User: An aspartate on a helix of bacterial 2-amino-4-hydroxy-6-hydroxymethyldihydropteridine pyrophosphokinase sits among the loops of a designed nanobody. What does the surrounding site want from a binder?

Target: MANRVIIGLGSNINPEQNIREAFEILDSRYGLLKSSGPVKTSPIGITDQPDFYNAVGLIEFSLSANELKKQLKGIEDEMGRDRNRPKYGPREIDLDILLWNGEVVDEDYYEREFLQQLVKEIRK

Starting nanobody: EVQLVESGGGVVQPGGSLRLSCAASGFTLSDYWLYWYRQAAGIERELIAAIFNSGATMYVDSVKGRFTISRDNSENTMYLQMNSLRAEDTGLYYCATSDRKGRRYLIDYWGQGTLVTVSS

A model of the two together, with the target as the first chain:
């Protein structure tokens, strides 16, 4: 039995390349059924950062949400930035579970219109 | 021998449409991630669209909503439907492929390009 999972992608270091690569990894491991973005968004609060690009992908996953979170963190690490970076610096890629079987599991979804729009685009 | 051959370029007025094709020989497109790039005069090639094996697509903002990437695995051909063309869409259009073996930033094969000119 497969769960239908909507993943949020964010990047502000080489973001078009890193979002492309994250989509390639998601497609290779899970099958990327649908996607939307990337779209450029402004950083909130701290203006000295590069603008973020955000995207959304739909995958299927047969194990638990906790197992997927572990695998997504692994993908972030494989994209190579944690070894040489402070923990709080900019990131090549962020991967978050936004919806799990249609249920919102990340409260940022409700607060960010760009996430809602990106999800709406893959539900069409 | 492996080849990608683009076709369908031409001269068109603003607001017009073109459909580009990219026919592959010597390999099977379904084994590859597929891309369209374009190059305006004096500028490096830029990625504009991608299609992944499961059918998901990616577009840069400048073409989103106007261009549609697709493929037909039975014809071993990729397409780019370009609608609502603008003068800034003028350039050489290249199809490109990358295999799923995880080599970062590498394009395995490039086409030779087809010219699109949008002018009044």
């Amino acid at each position: 039995m497969a769960n239908r999972v909507i993943i949020g992608l964010g990047s502000n270091i080489n973001p078009e390349q890193n979002i492309r690569e994250a989509f390639e990894i998601l497609d290779s491991r899970y099958g990327l059924l649908k996607s939307s973005g990337p779209v450029k968004t402004s950083p909130i609060g701290i203006t000295d950062q590069p603008d973020f690009y955000n995207a959304v992908g739909l995958i299927e996953f047969s194990l638990s949400a906790n197992e997927l979170k572990k695998q997504l963190k692994g993908i972030e690490d494989e994209m190579g930035r944690d070894r040489n970076r402070p923990k709080y610096g900019p990131r090549e890629i962020d991967l978050d579970i936004l919806l799990w079987n249609g249920e919102v599991v990340d409260e940022d979804y409700y607060e960010r219109e760009f996430l809602q729009q990106l999800v709406k685009e893959i539900r069409k | 021998e492996v080849q990608l051959v683009e076709s369908g370029g031409g001269v068109v007025q603003p607001g017009g449409s073109l459909r580009l094709s990219c026919a592959a020989s010597g390999f099977t497109l379904s084994d590859y991630w597929l891309y369209w790039y374009r190059q305006a005069a004096g500028i490096e090639r830029e990625l504009i669209a991608a299609i992944f094996n499961s059918g998901a697509t990616m577009y840069v903002d400048s073409v989103k909503g106007r261009f549609t990437i697709s493929r037909d695995n039975s014809e071993n051909t990729m397409y780019l439907q370009m609608n609502s063309l603008r003068a800034e869409d003028t350039g050489l259009y290249y199809c490109a492929t990358s295999d799923r073996k995880g080599r970062r930033y590498l394009i395995d094969y490039w086409g030779q390009g087809t010219l699109v000119t949008v002018s009044s």

Advisor: All structures and outcomes here are computed predictions, not measurements. With each chain numbered sequentially, that aspartate is the target's D27. Its helix also presents R20, E21, F23 and E24, and the site continues along a neighboring loop and strand.

User: What does R100P do in the binder's CDR3?

Advisor: The mutant scores below the starting design. R100 only grazes the target's S28, which does little to explain why the mutant has no reliable pose.

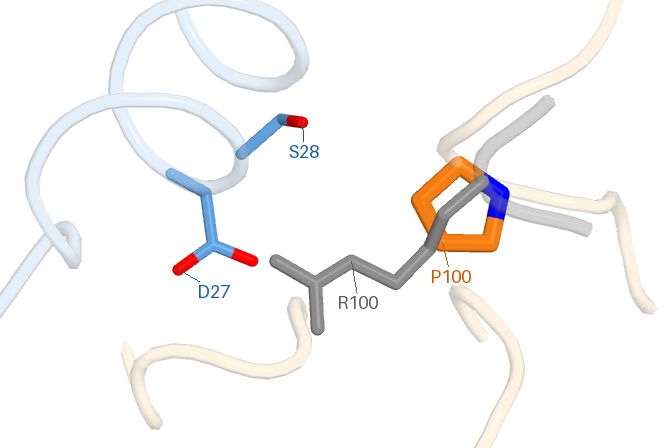
R100P near target D27 and S28, with the old side chain gray, the new one orange and target residues blue. Each close-up shows one of several predicted models, with close polar atoms joined by dashes; some don't hold up in repeat predictions, and the text doesn't count them.

User: And G55F, in CDR2?

Advisor: It is a poorer predicted binder than the start. G55 has no stable target contact, so the contacts leave the mutant's uncertain placement unexplained.

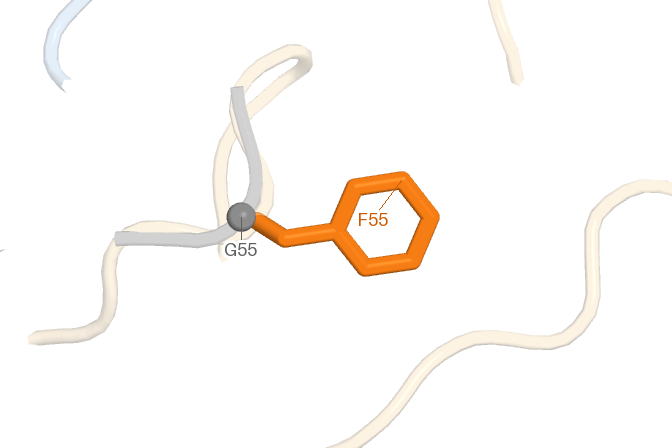
The binder's G55F edit.

User: How does Y105G fare?

Advisor: It scores above the start and becomes the best design so far. The CDR3 tyrosine lies against target Q17 and E21, hydrogen bonding to the latter. Glycine instead bonds to target R20 through its backbone, perhaps because losing the ring lets the loop approach the helix.

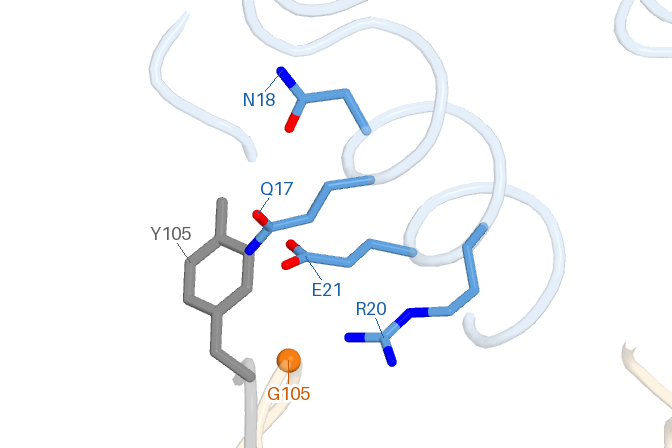
Y105G beside target Q17, R20 and E21.

User: What about A56L?

Advisor: This is expected to be a far weaker binder than the best design so far. A56 in CDR2 nestles against target L32 and K34, and with leucine no dependable pose emerges. The space probably suits only a small side chain.

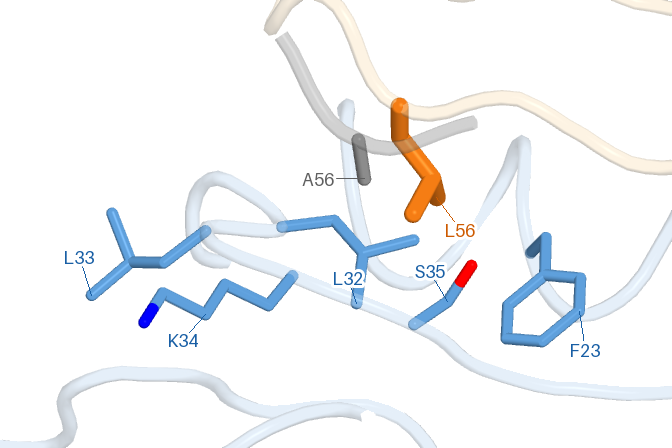
A56L with target L32, K34 and S35.

User: And F52H/M58W/Y59W?

Advisor: The combination is computed to be highly unfavorable, leaving the nanobody's position uncertain. In CDR2, F52 rests on target F23, E24, D27 and L32, and M58 on target R20, F23 and P38, while Y59 merely skims the surface. A more polar ring or a bulky tryptophan could upset that packing, but no edit can be singled out.

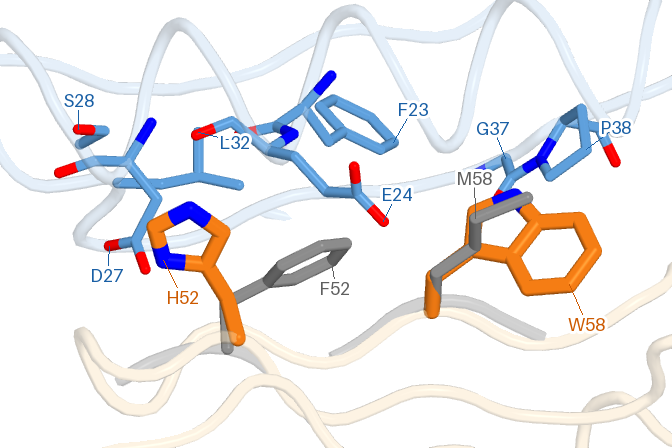
M58W and F52H near target F23, D27, L32 and P38.

User: What happens with L29I/R100P/G102R/L106R?

Advisor: This mutant is a better predicted binder, and all four edits carry forward. P100 grazes target S28 as arginine does, and the other positions, in CDR1 and CDR3, make no lasting contact before or after, so the contacts don't explain the gain. R100P, unfavorable alone in the starting design, is tolerated in this setting.

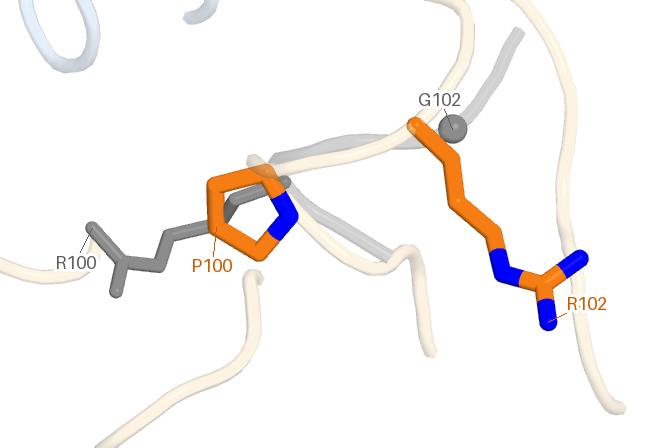
The binder's R100P and G102R edits.

User: How about N53V?

Advisor: It is computed to be favorable and is kept. This CDR2 position bonds to target D27 through its backbone, which valine can also do. Next door, binder S54 gains a backbone hydrogen bond to D27 and contact with target G31, while losing its bond to the backbone of target L32. Binder R104 also loses contact with target I25. The benefit may come from the loop settling differently around the aspartate.

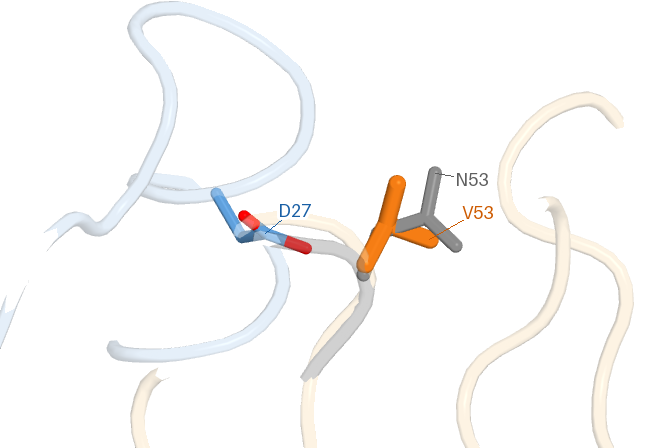
N53V beside target D27.

User: And G55L/Y59V/R103E?

Advisor: This is expected to be a stronger binder and becomes the best design so far. Positions 55 and 59 in CDR2 stay at the fringe of the interface, and 103 in CDR3 loses its faint contact with target E78 and D82. The additions come in the framework: Y37 hydrogen bonds to target R20, while D61 meets target V39 and bonds through its backbone to target E16. The effect may therefore be indirect, and the credit belongs to the set.

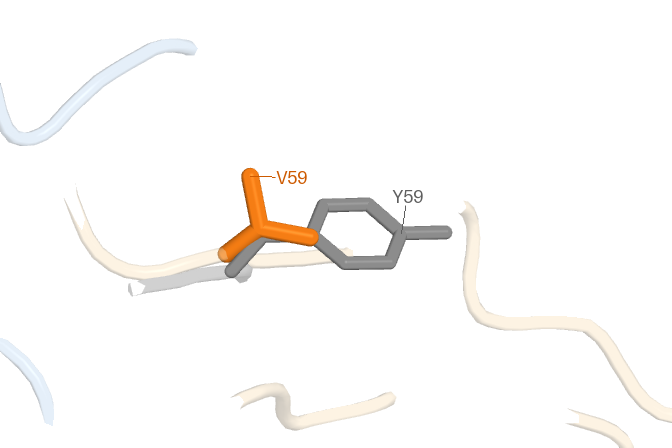
The binder's Y59V edit.

User: What does W33R/F52V/T57Y/R104F do?

Advisor: It scores far below the best design so far, with no trustworthy pose. Beforehand, W33 in CDR1 hydrogen bonds to target D27, F52 covers the adjoining surface, and the T57 backbone bonds to target S35. R104 forms a salt bridge with target E21, lies against I25 and M79, and bonds to the backbone of E78. Phenylalanine cannot replace those polar interactions, though any of the edits could contribute.

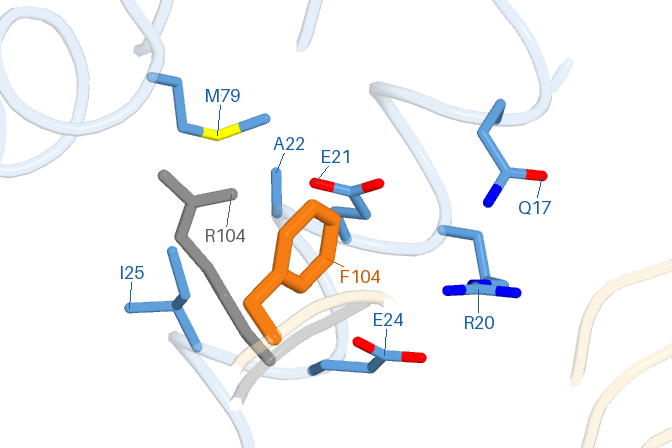
R104F among target E21, I25 and M79.

User: What about Y35A?

Advisor: The mutant is a much poorer predicted binder and cannot be placed with confidence. Y35 in CDR1 lays its ring against target R20 and hydrogen bonds to target E24. Alanine has neither ring nor hydroxyl, which likely accounts for the loss.

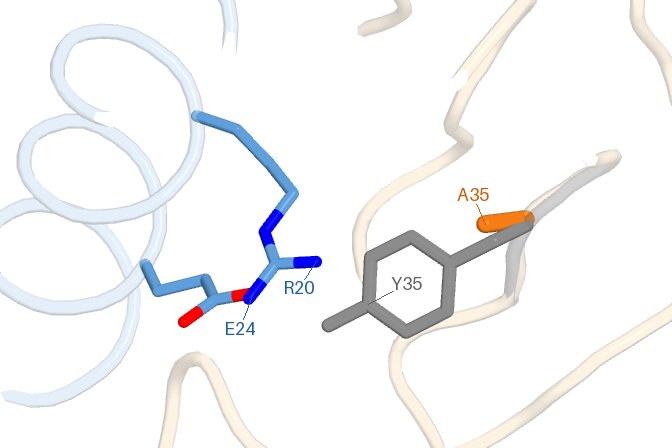
Y35A with target R20 and E24.

User: And Y35R?

Advisor: Arginine is computed to be strongly unfavorable, with no settled pose. It could in principle pair with target E24, but it would also put a positive charge beside target R20, where the tyrosine ring seems better suited.

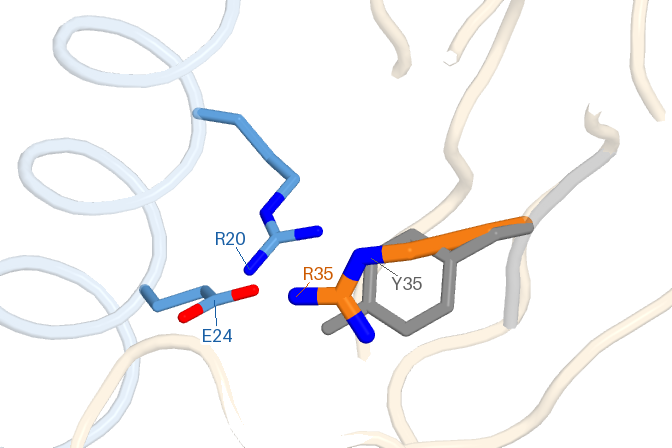
Y35R with target R20 and E24.

User: How does Y35F/F52L/S54N/A56M fare?

Advisor: It is expected to be a far weaker binder, and its docking is unresolved. The edits remove the hydroxyl that bonds to target E24, take away the ring at 52, replace the serine that bonds to target D27, and enlarge A56. Their effects cannot be separated here.

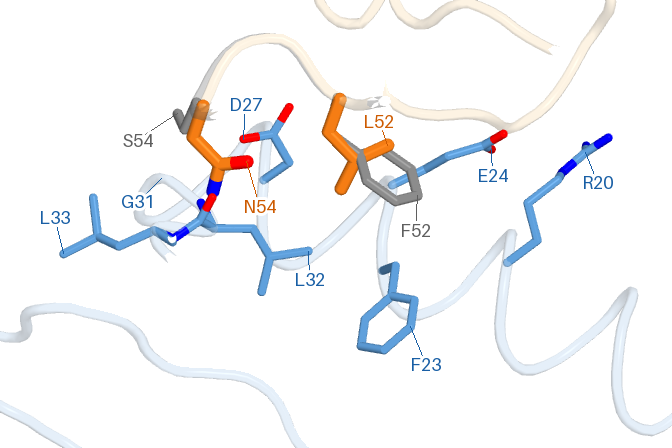
S54N and F52L near target F23, D27, G31 and L32.

User: And Y35K/V53K/T57Y?

Advisor: This mutant scores far below the best design so far and lacks a reliable pose. Binder positions 53 and 57 bond to target D27 and S35 through backbone atoms, which the new residues retain. Losing Y35 is thus a plausible cause, though it is not isolated.

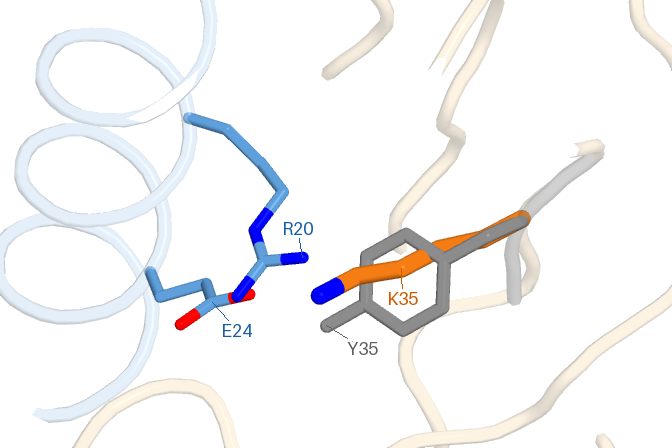
Y35K with target R20 and E24.

User: What about Y35F/S54D/A56V/M58Q?

Advisor: Together they are computed to be highly unfavorable, and no clear binding position emerges. Aspartate at 54 may repel target D27, valine may crowd target L32 and K34, and glutamine is more polar than the methionine lying on target F23 and P38. The Y35 hydroxyl goes too, so the blame cannot be assigned.

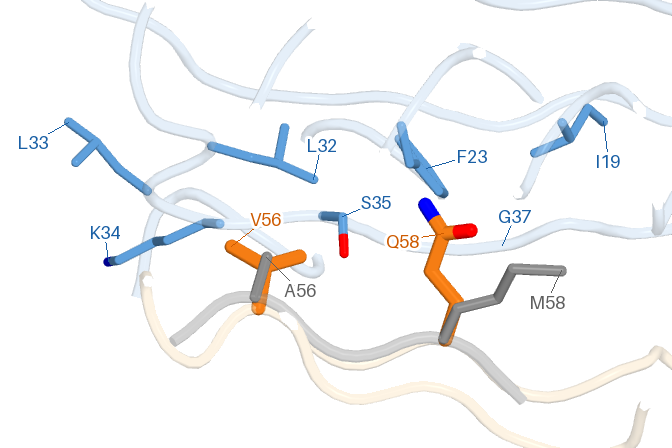
M58Q and A56V near target F23, L32 and K34.

User: And F52L alone?

Advisor: It is a far poorer predicted binder. Leucine still touches target F23 and D27 but loses E24 and L32, while binder S54 regains its bond to the L32 backbone. Hydrophobicity alone appears insufficient, since the broad, flat ring spans more of this surface.

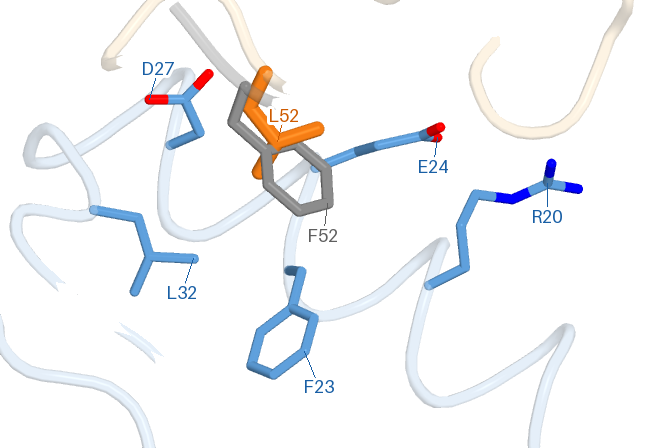
F52L with target F23, E24, D27 and L32.

User: Which design comes out best overall?

Advisor: The one carrying L29I/N53V/G55L/Y59V/R100P/G102R/R103E/Y105G/L106R, which scores far above the start and has a confidently predicted interface.

Its sequence: EVQLVESGGGVVQPGGSLRLSCAASGFTISDYWLYWYRQAAGIERELIAAIFVSLATMVVDSVKGRFTISRDNSENTMYLQMNSLRAEDTGLYYCATSDPKRERGRIDYWGQGTLVTVSS

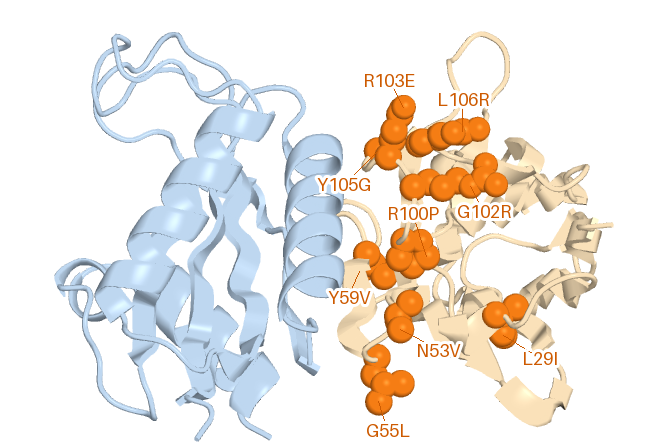
The final complex, with the target pale blue, the binder pale orange and side chains that differ from the start as orange spheres.

User: So what does this target want from a binder?

Advisor: The predictions favor aromatic side chains against the helix: tyrosine at 35 for target R20 and E24, and phenylalanine at 52 reaching from the helix to target L32. They also favor a small residue at 56. Single edits support all three.

The best design also keeps W33 and S54 hydrogen bonding to target D27, flexible M58 on target F23 and P38, and positive R104 and K64 opposite target E21 and E121, although none is tested alone. Binder positions 53, 57 and 105 bond through their backbones, with valine preferred to asparagine at 53 and glycine to tyrosine at 105, where the partner in the final complex is target E24.

The predictions argue against removing the ring at 35 or 52, or adding bulk at 56. The computed gains come from preserving that core and editing the positions around it.